# Designing a minibinder against YtxJ

The target is the bacillithiol system redox-active protein YtxJ from a Flavobacteriales bacterium.

Target sequence: MAFSFFKKNSSDHADPESMWTALRSLDQWEQIVKKSHDTPQLIFKHSTRCGVSRMVLREFEREWQGDHPCYYLDLLAHRDVSNAIAESTGVLHQSPQIIILKEGKAIYDASHQSISAQESLAKIEIAINAQ

Starting binder sequence: NEEEELELKRKIKERFDEIFEEIFEKYGIFLVVRITLYRDPKGNIYGAKLTVISDKPLSEEAKKILEEKMRKALKELGLELEGIEFEDD

Backbone model:
């Protein structure tokens, strides 16, 4: 549907074809940490008013070929969640940034130009196979 | 192999970081890059095609600076610039 992106008042990235689940709360973050003991979880930290962040997100979406859990965090809207991620993982905050979580720990992170969907998928698959 | 290509693309992007910061400082324009690597018949990676994506239109002057600096950065890695395209985000 050519009009789906114009539904910004709903503010959800809830497109059925979207790879993302929106991360909006500390309760969700705690559930992601818990789920990371079952399978790696990818978090994309995005600033909606940063041109680099927007462009990197679009390139990530274009290149992503996995079916693993991916979360998108709007940094302007959810600073409490961003702070919690940095505190629990020990990864210094950057924007844009991806973090791959396994067993409650950041096993990989990348920021800005270093972000790659292909490399992220490879890291997830290595982590799954290492068990 | 795939790991070789991923590592080389990472090295290329790292060298482009300083170039992209310079463009932002001079023109206020954010850049990202899409890299396609090229192999010869023997399987050696010899070159790259670049698609540079910007959040604002680049002037012809900025494009010339980017091409010159990116070609130099690739050459330091032993790679030829096989093509460059510029897209607006």
């Amino acid at each position: 549907m050519a009009f789906s992106f114009f539904k910004k008042n709903s503010s959800d990235h809830a497109d059925p074809e979207s790879m993302w689940t929106a991360l909006r709360s500390l309760d969700q973050w705690e559930q992601i940490v818990k789920k990371s003991h079952d399978t790696p979880q990818l978090i994309f930290k995005h600033s909606t008013r940063c041109g680099v962040s927007r462009m990197v997100l679009r390139e990530f979406e274009r290149e992503w070929q996995g079916d693993h859990p991916c979360y998108y965090l709007d940094l302007l809207a959810h600073r409490d969640v961003s702070n919690a991620i940095a505190e629990s993982t020990g990864v210094l905050h950057q924007s844009p940034q991806i973090i791959i979580l396994k067993e409650g720990k950041a096993i990989y992170d990348a920021s800005h130009q270093s972000i790659s969907a292909q490399e992220s998928l490879a890291k997830i698959e290595i982590a799954i196979n290492a068990q | 192999n795939e790991e070789e290509e991923l590592e080389l693309k990472r090295k290329i992007k790292e060298r482009f970081d300083e170039i992209f910061e310079e463009i932002f400082e001079k023109y206020g324009i954010f850049l990202v890059v899409r890299i396609t690597l090229y192999r010869d018949p023997k399987g050696n990676i010899y070159g790259a095609k670049l698609t540079v994506i910007s959040d604002k239109p680049l002037s012809e002057e900025a494009k010339k600076i980017l091409e010159e600096k990116m070609r130099k950065a690739l050459k330091e890695l032993g790679l030829e610039l096989e093509g460059i395209e510029f897209e607006d985000d």

All structures and binding effects described here are computed, not measured at the bench.

## The first strand and the first helix

Round 1 tests R34D. Within the binder, this replacement sharply decreases predicted affinity for the target. Arg34, on the binder's first strand, forms a salt bridge with target Glu59 and rests against target Arg62 despite their like charges. The variant has no reliable docked position, plausibly because the short, negative aspartate loses the bridge and repels Glu59. The starting design remains the baseline.

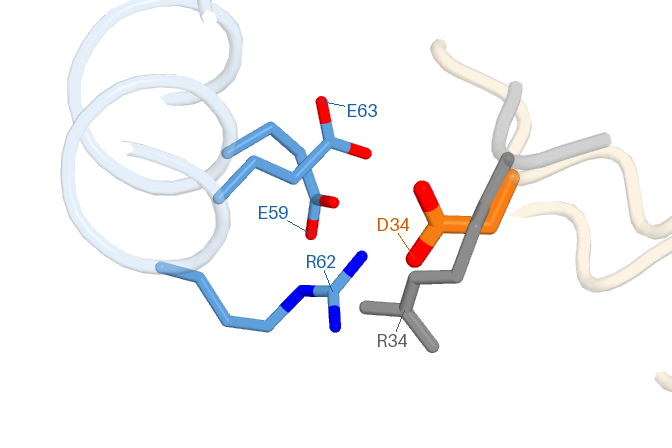
R34D laid onto the earlier pose, with the old side chain gray, the new one orange, and target Glu59, Arg62 and Glu63 blue. Here and below, any dashes link polar atoms that lie close in one sampled model; the text goes by what most predictions agree on, which may be fewer bonds.

In round 2, what D17Y does to predicted binding is essentially nothing. Asp17, on the binder's first helix, only grazes target Gln113, and the larger tyrosine merely brushes Gln113 and Ser114. Binder Lys9 gains a hydrogen bond to target Gln118, without evident benefit. The baseline stands.

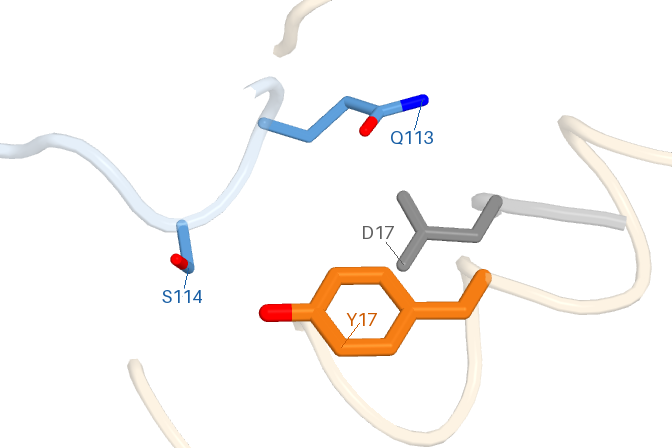
D17Y beside target Gln113 and Ser114.

The modelled effect of F30L/L31F/V32A/D89K on binding, in round 3, is strongly negative. In the baseline binder, Phe30 lies against target Val52, Leu31 makes a backbone hydrogen bond to target Gln113, Val32 meets target Met55 and Gln113, and Asp89 pairs with target Arg58. The variant cannot be placed confidently and is dropped. Smaller hydrophobic side chains or a lysine facing arginine could each contribute.

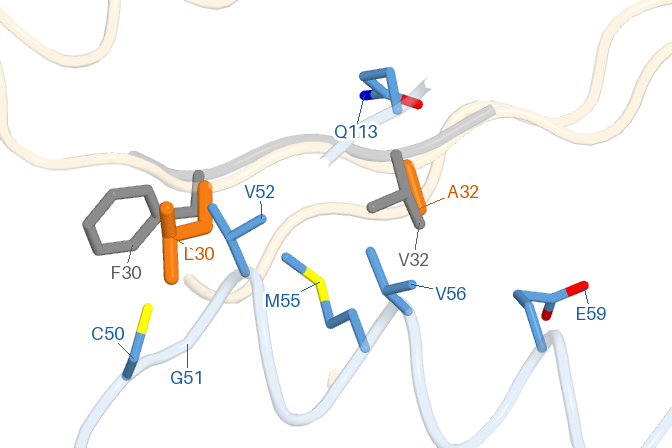
V32A and F30L overlaid on the earlier pose, near target Val52, Met55 and Gln113.

Where D17I is made, in round 4, the binder's predicted affinity climbs. Ile17 has no persistent target contact, where aspartate grazed target Gln113. The hydrogen bond from binder Lys9 to target Gln118 appears again, but it also came with the neutral tyrosine, so the contacts do not explain the gain. D17I enters the baseline.

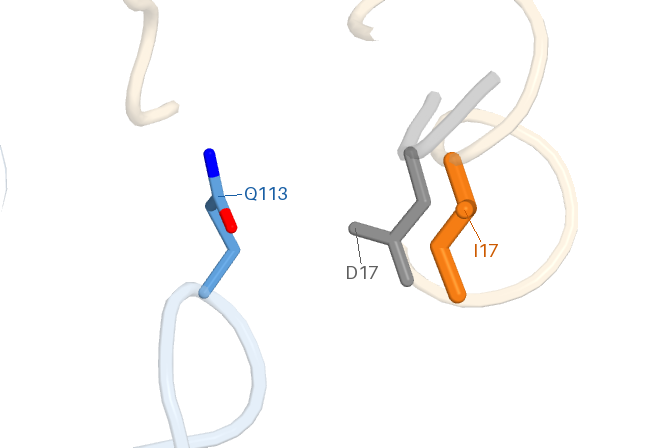
D17I near target Gln113.

## Around target Glu119, Glu59 and Val52

The likely effect of R10E, in round 5, is that modelled binding gets much weaker. Arg10, on the binder's first helix, forms a salt bridge with target Glu119, and with glutamate there no dependable complex emerges. This isolated replacement suggests that an important attraction has become a repulsion. Arg10 stays.

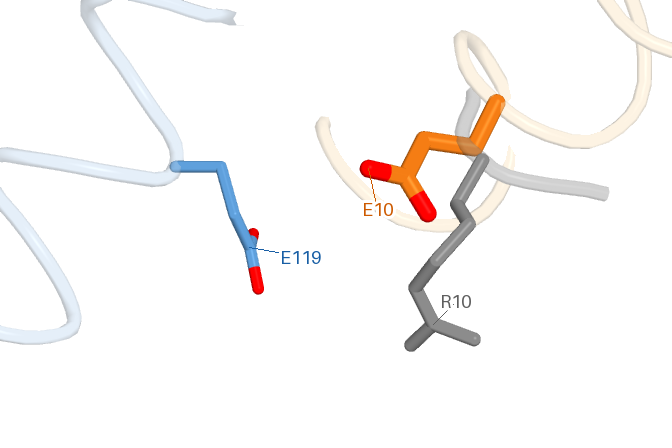
R10E with target Glu119.

Round 6 brings F30M/R34F/S54N/D55E, which greatly decreases the binder's computed affinity. Phenylalanine cannot reproduce Arg34's bridge to target Glu59. The other replacements alter binder Phe30, against target Val52, and binder Ser54 and Asp55, which respectively skim and press on target Met55. With no trustworthy pose, their shares cannot be separated, and none is kept.

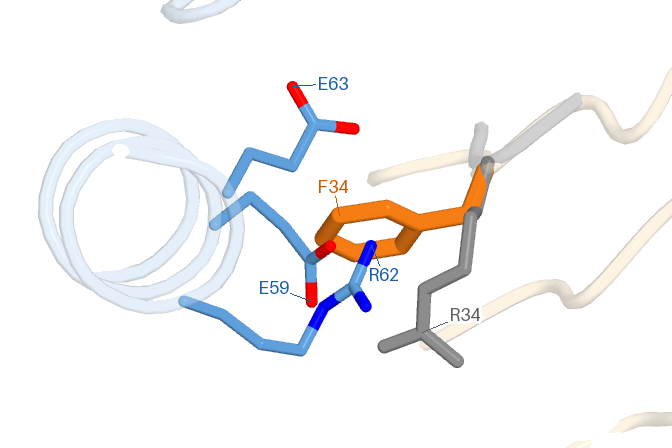
R34F superposed on the earlier pose, with target Glu59, Arg62 and Glu63.

Relative to the baseline, L6F/L31M does essentially nothing to predicted binding in round 7. On the binder's helix, Phe6 keeps leucine's contacts with target Gln118 and Glu119 and also reaches Ala122. Binder Met31 loses the backbone hydrogen bond to target Gln113. Meanwhile binder Lys13 gains a hydrogen bond to that glutamine's backbone, and binder Lys9 releases target Gln118. Gains and losses may cancel, and the baseline is unchanged.

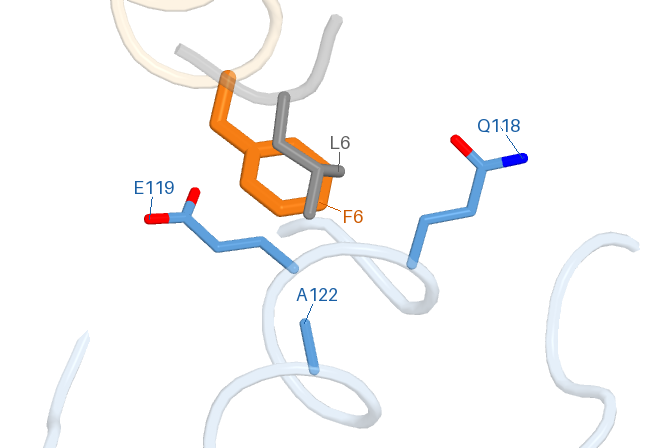
L6F beside target Gln118, Glu119 and Ala122.

In round 8, the effect of E3D/L6F/R34T/D89H on predicted binding is heavily negative. No convincing pose remains. Binder Glu3 hardly reaches target Ile126, and L6F was tolerated alongside L31M, so suspicion falls on removing the salt bridges from binder Arg34 and Asp89 to target Glu59 and Arg58. The set is discarded.

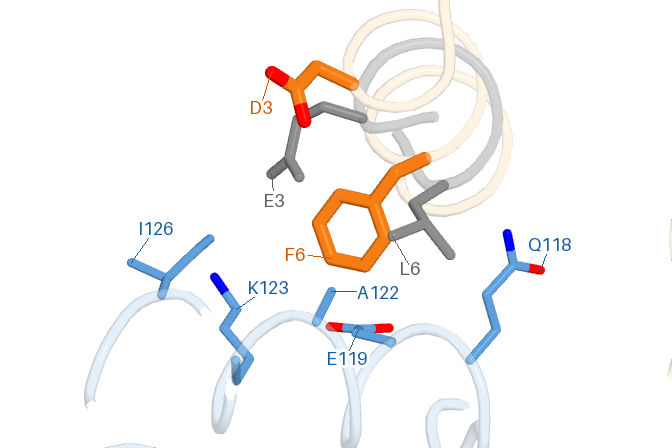
L6F and E3D with target Gln118, Glu119, Ala122 and Ile126.

With K13R/F30D in round 9, expected affinity rises. Binder Lys13 only skims target Gln113, Ile115 and Ser116, whereas arginine, with its broad charged tip, forms a salt bridge to target Glu119. In the binder's loop, Asp30 lies against target Val52 as phenylalanine did, so that contact needs no aromatic ring. The new bridge is a plausible source of the gain, though neither replacement is tested alone. Both join the baseline.

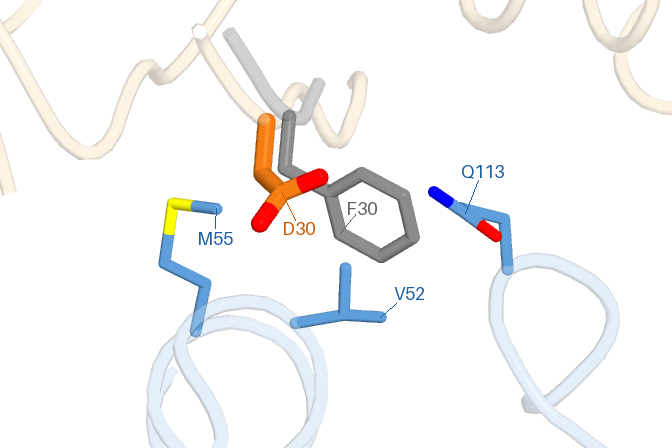
F30D with target Val52, Met55 and Gln113.

## Around target Met55 and Gln118

Round 10 tests K9P/V32A/S54D/D89V, and binding is expected to get far weaker. Proline removes the lysine that bonds to target Gln118 and may distort the binder's helix. Alanine offers target Met55 less surface, Asp54 brings a binder charge near that methionine, and valine cannot pair with target Arg58. Any of these could explain the lack of a credible pose. The baseline holds.

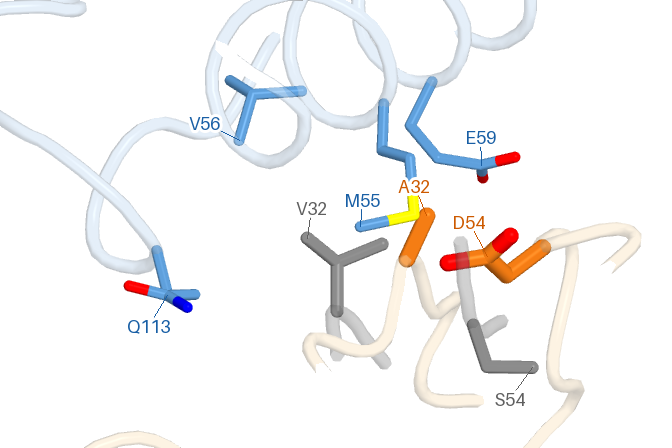
V32A and S54D laid onto the earlier pose, near target Met55, Val56, Glu59 and Gln113.

Within the binder, K9A/R34F steeply lowers predicted affinity in round 11. Nonpolar side chains replace those making the hydrogen bond to target Gln118 and the salt bridge to target Glu59, and the docking becomes uncertain. This fits a need for arginine at binder position 34, although the lysine's loss may also count. Neither replacement is retained.

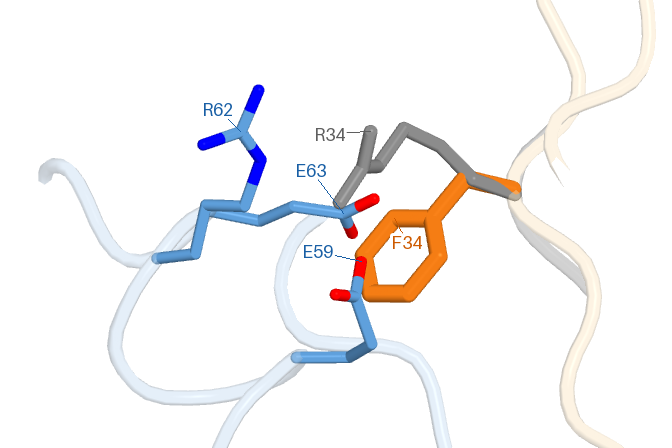
R34F overlaid on the earlier pose, beside target Glu59, Arg62 and Glu63.

What D30I/V32I/R34Y/I53L does to modelled binding in round 12 is reduce it severely. Binder positions 30, 32 and 53, which rest on the target patch of Val52, Met55 and Glu59, all receive aliphatic side chains, but no reliable pose shows how they fit. Tyrosine lacks Arg34's positive charge, making the lost bridge a suspect again. The baseline is kept.

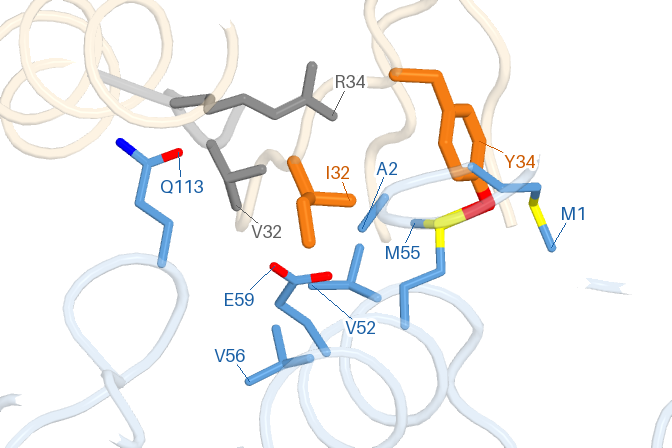
V32I and R34Y with target Val52, Met55, Val56, Glu59 and Gln113.

The computed effect of V32W/D55G on binding, in round 13, is strongly negative. Binder Val32 and Asp55 both lean on target Met55, and the variant finds no secure placement. Tryptophan may be too bulky here, while glycine removes a contacting side chain and may loosen the loop. Both are set aside.

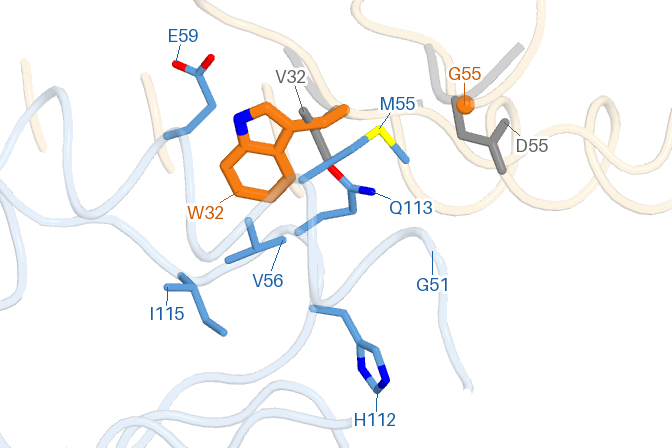
V32W and D55G near target Met55, Val56, Glu59 and Gln113.

Where E2L/D30K/L31G/V32I is made, in round 14, predicted affinity climbs. Valine at binder position 32 rested on target Met55, while isoleucine, one carbon larger, also reaches target Val56, Glu59 and Gln113. Binder Lys30 keeps the contact with target Val52, Gly31 gives up the backbone hydrogen bond to target Gln113, and Leu2 brushes target Gln118 where glutamate had no lasting contact.

Elsewhere, binder Arg13 settles against target Ser114, and binder Ile17 takes over from Phe20 against target Gln113. Fuller packing by isoleucine may explain the gain, but it is not isolated, and V32I was also part of round 12's unfavorable set. All four replacements are carried forward.

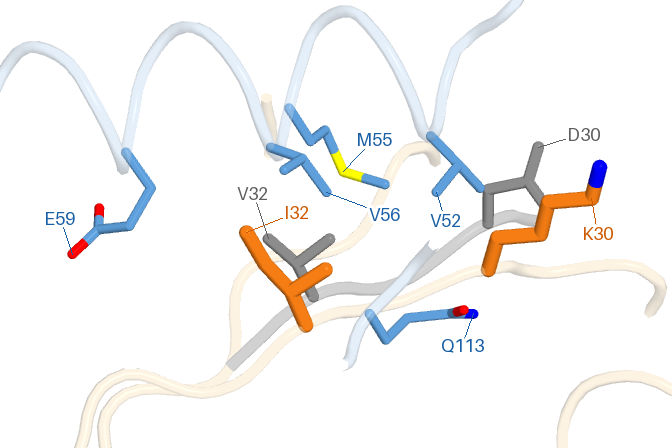
V32I and D30K with target Val52, Met55, Val56, Glu59 and Gln113.

The likely effect of K9E/S54M, in round 15, is much weaker predicted binding. Binder Lys9 hydrogen-bonds to target Gln118, whereas glutamate holds no consistent contact, and the binder shifts on the target. On the binder's second strand, Met54 only grazes target Met55, as serine did. Round 7 lost the same hydrogen bond without a net penalty, so the added negative charge or the methionine's bulk may matter too. The baseline stays.

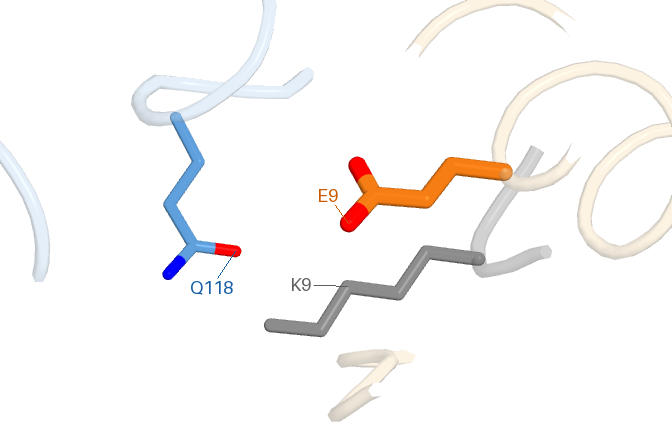
K9E near target Gln118.

In round 16, L2M/K30A/I32H/D89E greatly decreases the binder's modelled affinity. No well-defined complex is found. Histidine puts a polar ring where isoleucine fitted against target Met55 and Val56, alanine offers target Val52 less surface, and glutamate lengthens the side chain paired with target Arg58. Binder Leu2 had only a glancing contact. The cause is unresolved, and the set is dropped.

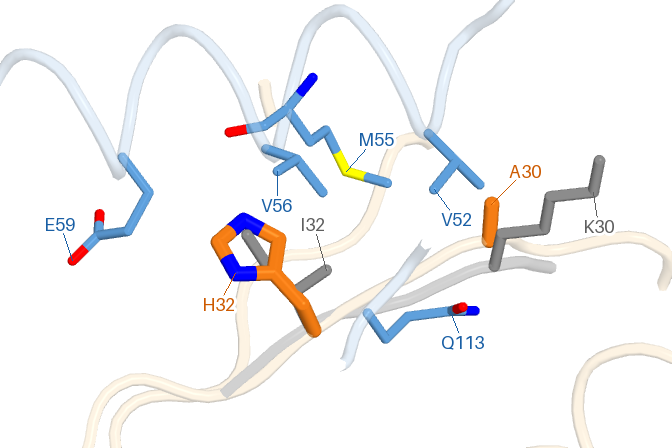
I32H and K30A laid onto the earlier pose, with target Val52, Met55, Val56, Glu59 and Gln113.

## The whole interface

The best design is that of round 14, carrying E2L/K13R/D17I/F30K/L31G/V32I. It is predicted to bind far better than the start, and its interface is modelled with confidence.

Final binder sequence: NLEEELELKRKIRERFIEIFEEIFEKYGIKGIVRITLYRDPKGNIYGAKLTVISDKPLSEEAKKILEEKMRKALKELGLELEGIEFEDD

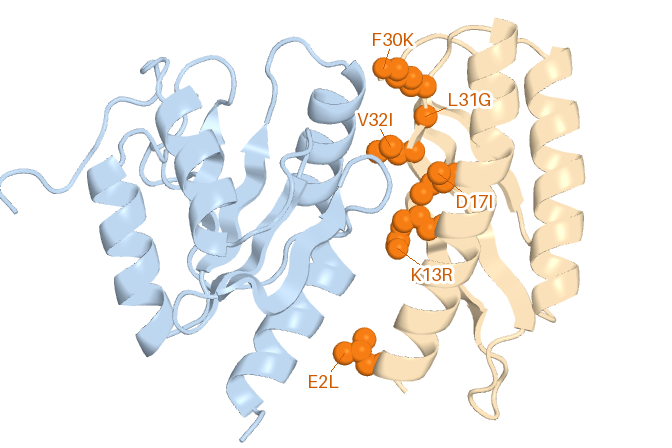
The final complex, with the target pale blue, the binder pale orange, and side chains that differ from the start as orange spheres.

The predictions favor a binder that complements the target's charges. The clearest cases are binder Arg10 facing target Glu119 and binder Arg34 facing target Glu59, where either charge reversal alone is very costly. Binder Asp89 opposite target Arg58 and binder Lys9 at target Gln118 also look worth keeping, though that evidence comes from combined replacements. Binder Glu5, Leu6 and Asp55 add supporting contacts at target Gln118, Glu119 and Met55.

Against target Met55 and Val56, the predictions favor a medium-sized, branched hydrophobic residue at binder position 32, with isoleucine reaching further than valine. They also favor binder Ile17 and, less certainly, Arg13, which finish against the target loop at Gln113 and Ser114. Binder position 30 is more permissive, meeting target Val52 with aromatic, acidic or basic side chains.

The choices to avoid are acidic residues at binder positions 10 and 34 and, on weaker evidence, any other loss of Arg34, replacement of Lys9 or Asp89, and a tiny, bulky or polar side chain at position 32.